The nanobody covered a largely helical surface of bacterial 50S ribosomal protein L22, where nonpolar side chains lay among small polar ones, with an arginine at one side. The structures described here were computed, not measured, so every effect on binding is likewise a prediction.

Target sequence: MMSSKVMPRSKGLNLRCKPQMINRAAHRVRGMAVSDAILRLTSQNDKASRLLLKLLNEAIANAEHNLELPSASLFVSCINVGKGVAMKRFRPVMRGMAHKYKKRTTNVEIILGTGEANG

Starting nanobody sequence: QVQLQESGGGLVQAGGSLRLSCAASGQTSSLKQMGWFRQAPGKEREFVALILRRFGATYYADSVQGRFTISRDNAETTVYLQMNSLKPEDTAVYYCAAAKGYVTADDGDFDYWGQGTQVTVSS

Structure prediction before any mutation:
């Protein structure tokens, strides 16, 4: 029995890229057919686009191998961007004190849909 | 393991045309993207064009948009670059490149490279 609500996806946890940068790249591709999304991300030479492309590769592979969906019918249905674990770091300050600061990470989930959902 | 071999380079007058070919051999079924980069003397290698093998979708650098066309054969093992309205600024060694995944148009992201073919555009 086939389910029309099975949606191929991929997740990246605690990616070393700020949530703002990832969300900016994600905004450019939400709702696009996967071929258009690939080209949009391919045109950018930044870390966020490389990370999203990696996740998109995984989601497409999931759709093709695990769910037997043709890649030509796939669209970027949703990209969820959230805060990951913050990594504590120190920097020296005057008077021998150290200040903690946070190095933020990002959780990303790409969910693909099929063109049949529009019909 | 994939090998790439370019051909079709040469000398041409400004305004003229050339067609480059890149034949892929070996385990070519793993390739997702193929494309072209070029390097003029004393400059960094730059992106020219790419094609998503199975989708057929193409993307071009701004400097060649409208003048160059990337295409592929039916077997998807040979990629072509049709270069029209050539300018002296197009003079460079042209490299074929291929990747096992969908990657950015950065030369550091591509997995396989050809040896290059010289294109010289005289003024």

Residues are numbered sequentially along each chain, not by an antibody convention. In the starting model, the binder's CDR2 loop lay over target V34, S35, I38, L39, T42, S43 and S71, while CDR3 reached target I38, T42, R50, N57 and I60. Each variant was compared with the baseline, the best design up to that point.

## Variant 1: position 105

The first mutation was A to L at position 105 in CDR3, where the alanine formed a backbone-to-backbone hydrogen bond with target T42. The predicted call was a large reduction in binding. The variant could not be placed reliably on the target, so there were no new contacts to explain the loss. The starting design remained the baseline.

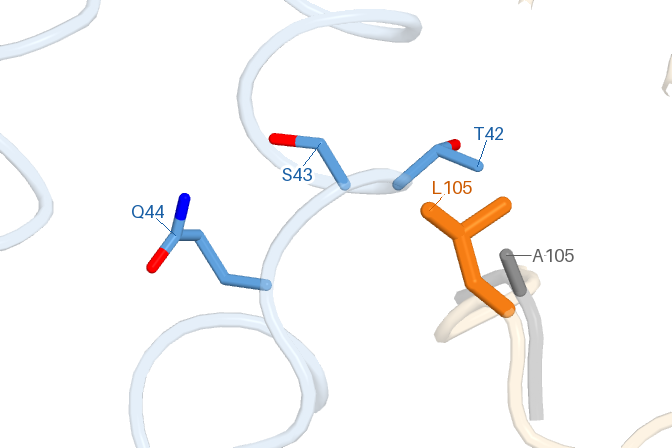
A to L at position 105 is overlaid on the earlier pose near target T42, S43 and Q44, with the old side chain gray, the new one orange and target residues blue. These views use one predicted model apiece and draw its polar contacts as dashes; the discussion ignores those that don't recur across predictions.

## Variant 2: position 58

The binder was altered by T to G at position 58, a CDR2 residue that only grazed target L39. Its predicted grip stayed about as it was. Glycine grazed L39 too, while binder R54 gained a salt bridge to target E64 and binder A57 lost its packing against L39. The threonine side chain apparently contributed little, and the mutation was not kept.

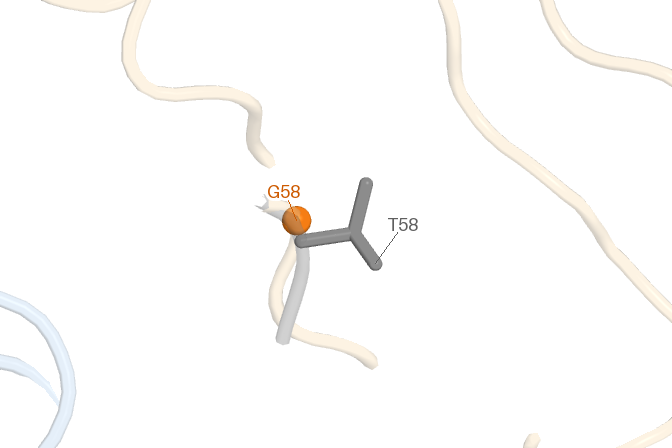
T to G at position 58 is shown, with no target residue near enough to draw.

## Variant 3: position 101

The next variant carried G to L at position 101 in CDR3, where glycine made only slight contact with target N57. In the prediction, it probably bound more strongly. Leucine rested against N57, although binder L50 lost its packing against target T42. Glycine has no side chain and leaves a loop flexible, so the replacement may have both covered more surface and steadied CDR3. This variant became the baseline.

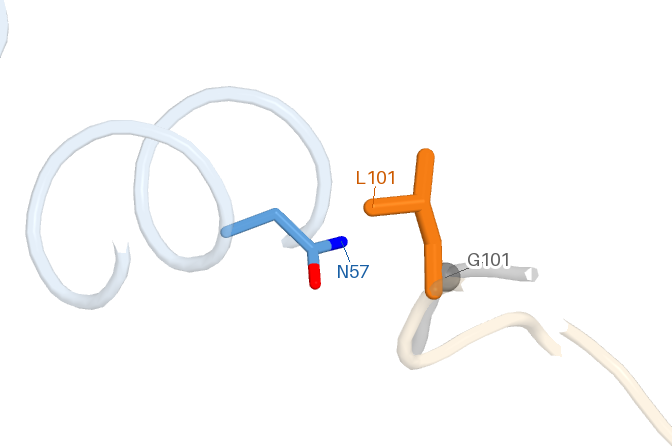
G to L at position 101 is shown beside target N57.

## Variant 4: position 55

F to Y at position 55 was examined next, in a CDR2 ring that lay against target V34, S35 and S71. The predicted call was little effect on binding. Tyrosine kept those contacts and also reached target I38. The shared aromatic ring presumably did most of the work, and the baseline retained phenylalanine.

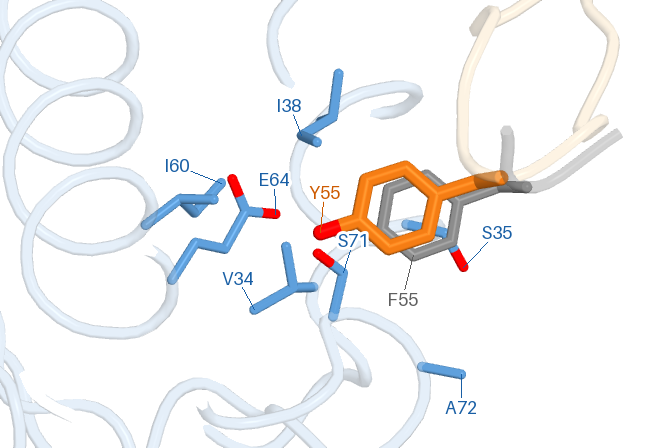
F to Y at position 55 is shown with target V34, S35, I38, I60, E64, S71 and A72.

## Variant 5: position 102

The binder was altered by Y to Q at position 102 in CDR3. The tyrosine lay against target I38, N57 and I60, and its backbone hydrogen-bonded to N57. The predicted grip was greatly loosened, and no dependable arrangement of the complex emerged. Glutamine has the same backbone groups, which suggested that the loss came from removing a broad ring suited to covering the target's isoleucines. Tyrosine was retained.

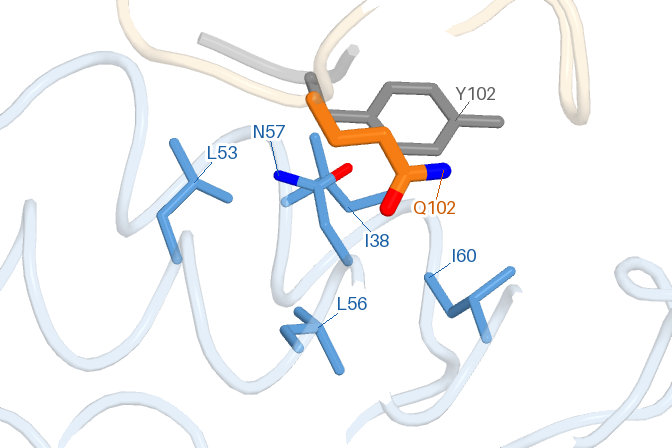
Y to Q at position 102 is overlaid on the earlier pose with target I38, L53, L56, N57 and I60.

## Variant 6: position 33

This variant carried Q to M at position 33 in CDR1, where glutamine just brushed target T42. It was predicted to bind more strongly. Methionine also only brushed T42, so the contacts did not explain the gain. A nonpolar side chain may have settled better among the binder's own residues, but that was conjecture. The new baseline carried both M33 and L101.

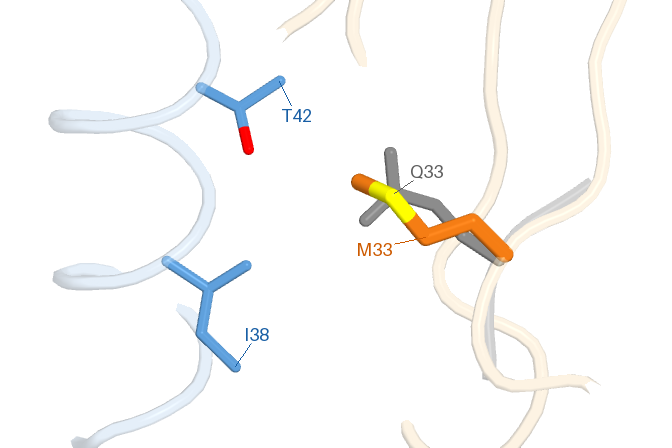
Q to M at position 33 is shown near target I38 and T42.

## Variant 7: position 105

A to L at position 105 was examined again, now alongside M33 and L101, with the alanine still bonded through its backbone to target T42. The predicted call was essentially unchanged binding. Leucine preserved that hydrogen bond and leaned against target T42 and S43. Elsewhere, binder F55 gained contact with target A72, and binder A57 lost its packing against target L39.

The same mutation had been heavily penalized in the starting design, so its effect seemed to depend on the surrounding sequence. Whether M33, L101 or both made the difference could not be separated. Alanine stayed in the baseline.

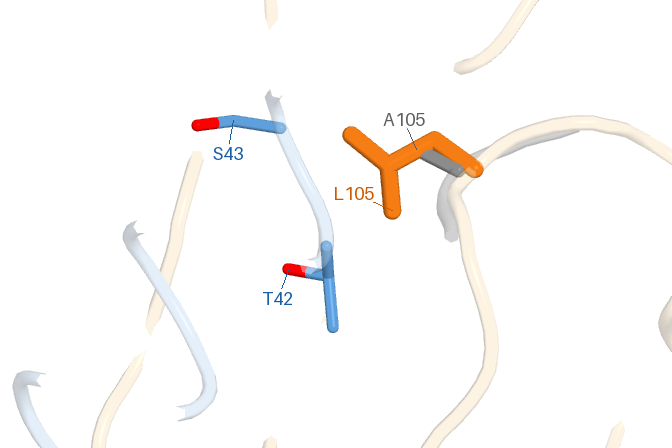
A to L at position 105 is shown beside target T42 and S43.

## Variant 8: position 55

The current baseline was altered by F to Y at position 55, where phenylalanine still covered target V34, S35 and S71. Its modelled grip was much as before. Tyrosine kept this packing and hydrogen-bonded to the backbone of S71, while binder R54 also gained a hydrogen bond to S71. Such bonds replace ones made with water, which may be why they brought no clear benefit. The mutation was again set aside.

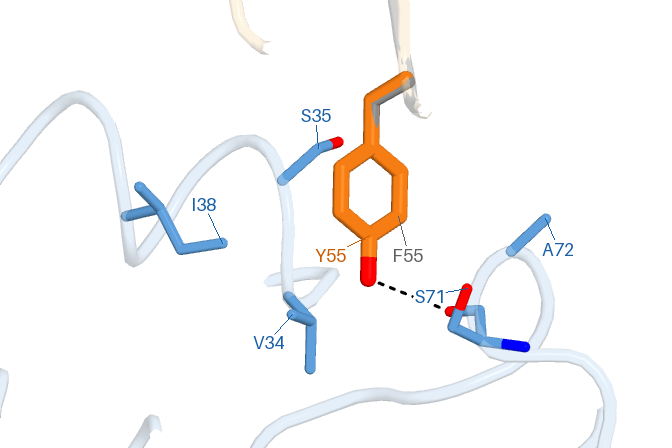
F to Y at position 55 is shown with target V34, S35, I38, S71 and A72.

## Variant 9: position 102

Y to T at position 102 replaced the ring that spanned target I38, N57 and I60. The variant was predicted to bind far less strongly, and its position on the target was uncertain. Threonine and glutamine differ in length and branching, yet both fared badly. The likeliest common cause was the loss of tyrosine's large, flat surface, and the baseline kept Y102.

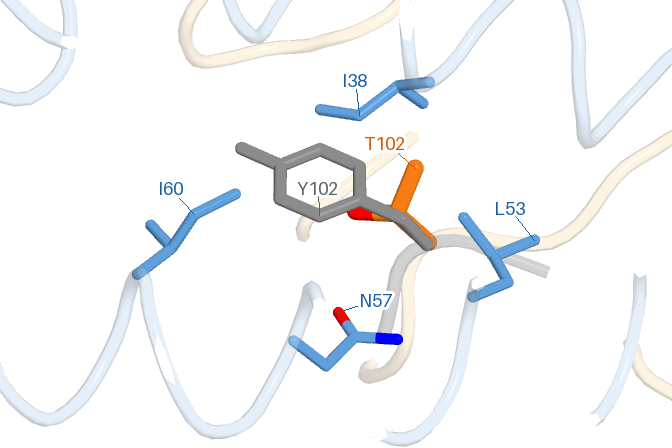
Y to T at position 102 is overlaid on the earlier pose with target I38, L53, N57 and I60.

## Variant 10: position 52

L to D at position 52 was examined in CDR2, where leucine nestled against target S35, I38 and L39. The predicted call was sharply reduced binding, with no trustworthy model of the complex. Aspartate would probably have had to shed water against a mostly nonpolar patch, with no positive partner to repay the cost. Leucine was retained.

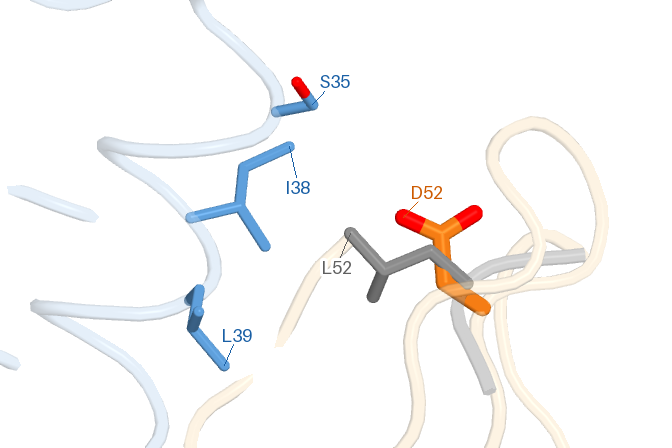
L to D at position 52 is overlaid on the earlier pose with target S35, I38 and L39.

## Variant 11: position 59

The binder was altered by Y to N at position 59, a CDR2 residue resting on target S43. Its predicted grip was largely unaffected. Asparagine made only glancing contact with target L39, T42 and S43. Unlike Y102, this tyrosine appeared dispensable, perhaps because it covered a small polar residue instead of a nonpolar patch. The baseline was unchanged.

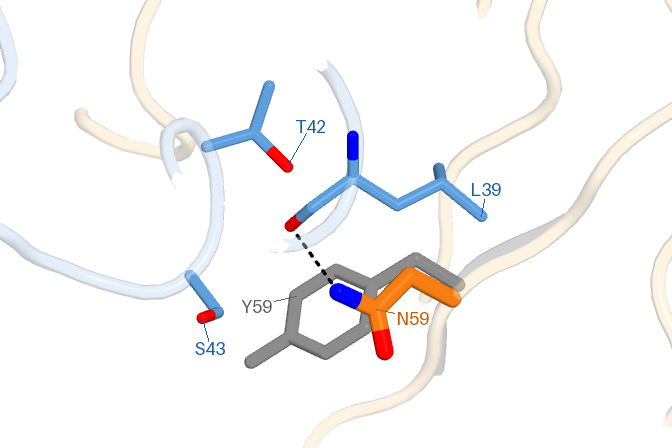
Y to N at position 59 is shown with target L39, T42 and S43.

## Variant 12: position 101

The next variant carried L to F at position 101, where leucine lay against target N57. By the prediction, it probably bound about as strongly. Phenylalanine met the same asparagine and found no further partner, so its extra bulk seemed to add nothing. Leucine was kept.

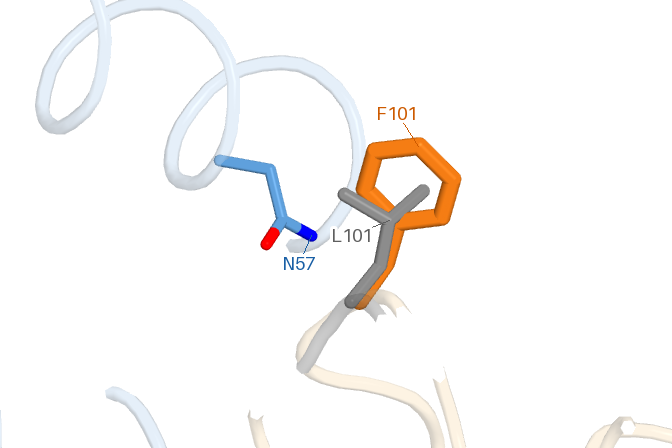
L to F at position 101 is shown beside target N57.

## Variant 13: position 54

R to K at position 54 was examined in CDR2, where the baseline's arginine had no persistent contact with the target. The predicted call was no appreciable change in binding. Lysine found no steady partner either, consistent with an exchange of positive side chains outside the working interface. Arginine remained.

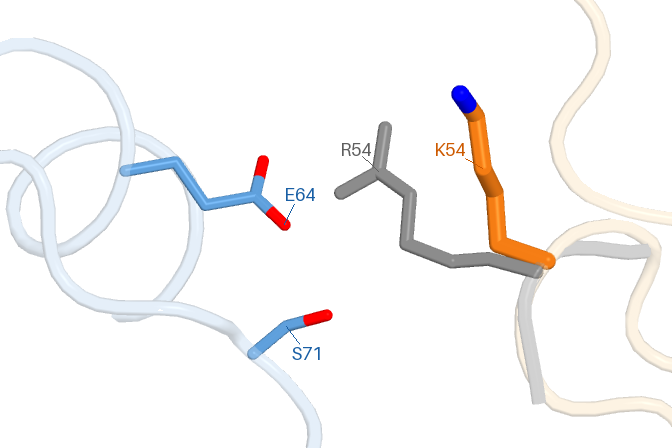
R to K at position 54 is shown near target E64 and S71.

## Variant 14: position 106

The binder was altered by D to S at position 106 in CDR3, where aspartate formed a salt bridge with target R50. Its predicted grip held about steady. Serine only skimmed target N45 and R50. The lost bridge was apparently worth little, as is common for charge pairs exposed to water. The mutation was not adopted.

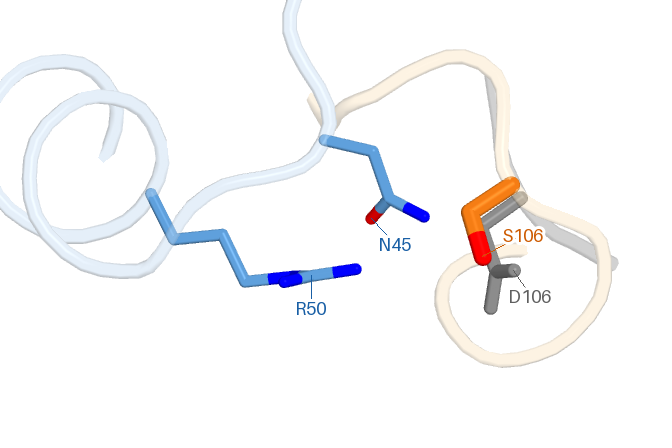
D to S at position 106 is shown with target N45 and R50.

## Variant 15: position 106

D to N at position 106 replaced the same partner of target R50 with a neutral residue of similar shape. The variant was expected to bind about as strongly. Asparagine hydrogen-bonded to target N45 in place of the salt bridge. Together with the serine result, this suggested that the position did not need a charge. The baseline kept aspartate.

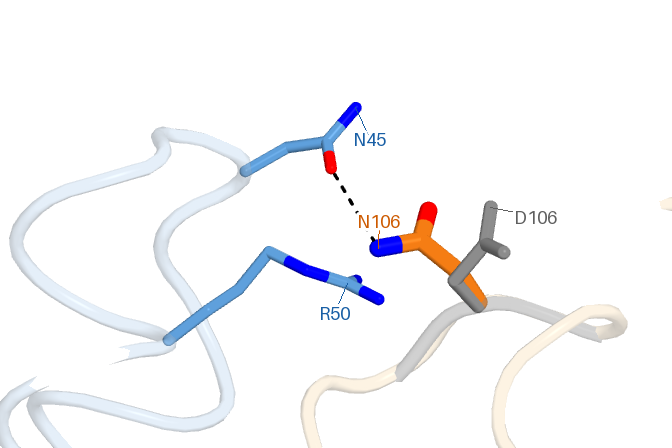
D to N at position 106 is shown with target N45 and R50.

## Variant 16: position 50

L to E at position 50 was examined in CDR2, where leucine now made only light contact with target L39 and T42. The predicted call was a severe drop in binding, and no convincing placement was found. The old contacts were too slight to explain this. Glutamate may have brought a charge into a sheltered part of the interface or disturbed the binder's own packing. Leucine stayed.

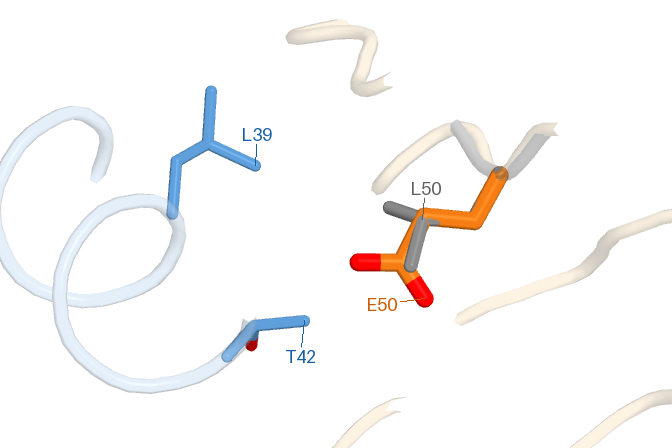
L to E at position 50 is overlaid on the earlier pose with target L39 and T42.

## Variant 17: position 109

The binder was altered by D to Q at position 109, another CDR3 aspartate paired with target R50. Its computed grip remained about the same. Glutamine scarcely reached R50, and the salt bridge from binder D106 disappeared as well. Charge pairing with this arginine therefore seemed to contribute little overall. The baseline stood.

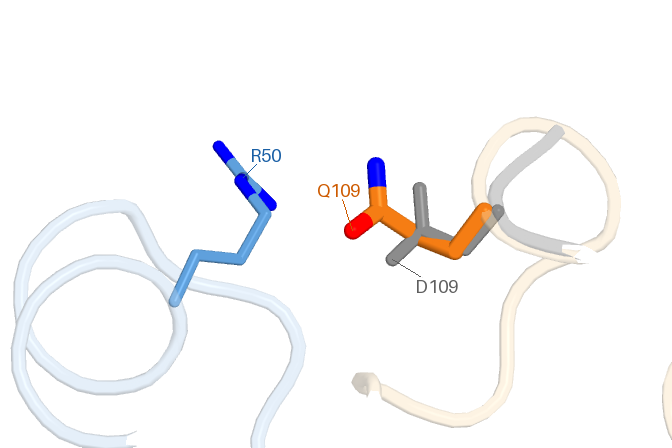
D to Q at position 109 is shown beside target R50.

## Variant 18: position 101

This variant carried L to E at position 101, replacing the leucine that rested on target N57. It was predicted to bind roughly as strongly. Glutamate also lay against N57, while binder K32 lost a salt bridge with target E64. Leucine, phenylalanine and glutamate thus fared alike, suggesting that the earlier gain came from replacing glycine with a substantial side chain, with little demand for nonpolar character. Leucine was retained.

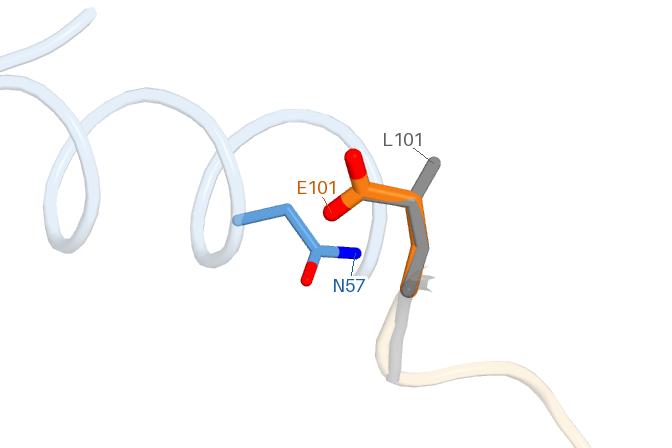
L to E at position 101 is shown beside target N57.

## The resulting design

The best design was variant 6, which combined G to L at position 101 with Q to M at position 33. It was predicted to bind far better than the starting nanobody, and its interface was modelled with confidence.

Final nanobody sequence: QVQLQESGGGLVQAGGSLRLSCAASGQTSSLKMMGWFRQAPGKEREFVALILRRFGATYYADSVQGRFTISRDNAETTVYLQMNSLKPEDTAVYYCAAAKLYVTADDGDFDYWGQGTQVTVSS

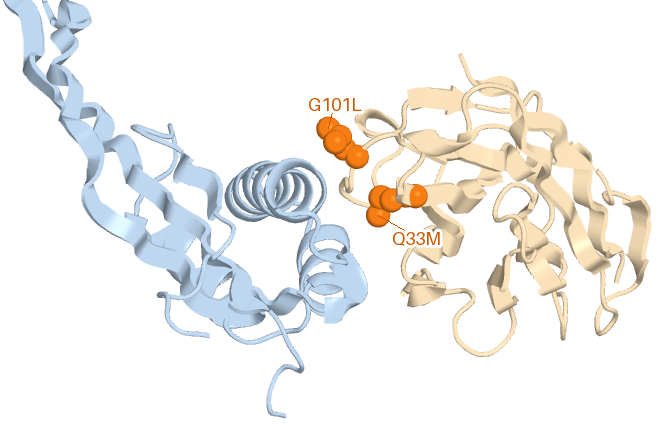
The final complex is shown with the target pale blue, the binder pale orange and the side chains that differ from the start as orange spheres.

## What the predictions favored

The predictions favored nonpolar coverage of target I38, L39 and I60, supplied by leucine at binder position 52 and a large ring at 102. Either phenylalanine or tyrosine served at 55, over target V34, S35 and S71. They also favored a substantial side chain at 101 against target N57, and methionine over glutamine at 33, for reasons the contacts left open. Backbone hydrogen bonds from binder V103 and A105 to target T42, and from binder Y102 to target N57, persisted in the final model.

The changes to avoid were acidic residues at binder positions 50 and 52 and smaller polar residues at 102, while leucine at 105 was at best neutral. Binder positions 54, 58, 59, 106 and 109 tolerated the substitutions tried. In these models, covering the target's nonpolar patch appeared to matter much more than pairing charges with target R50 or E64.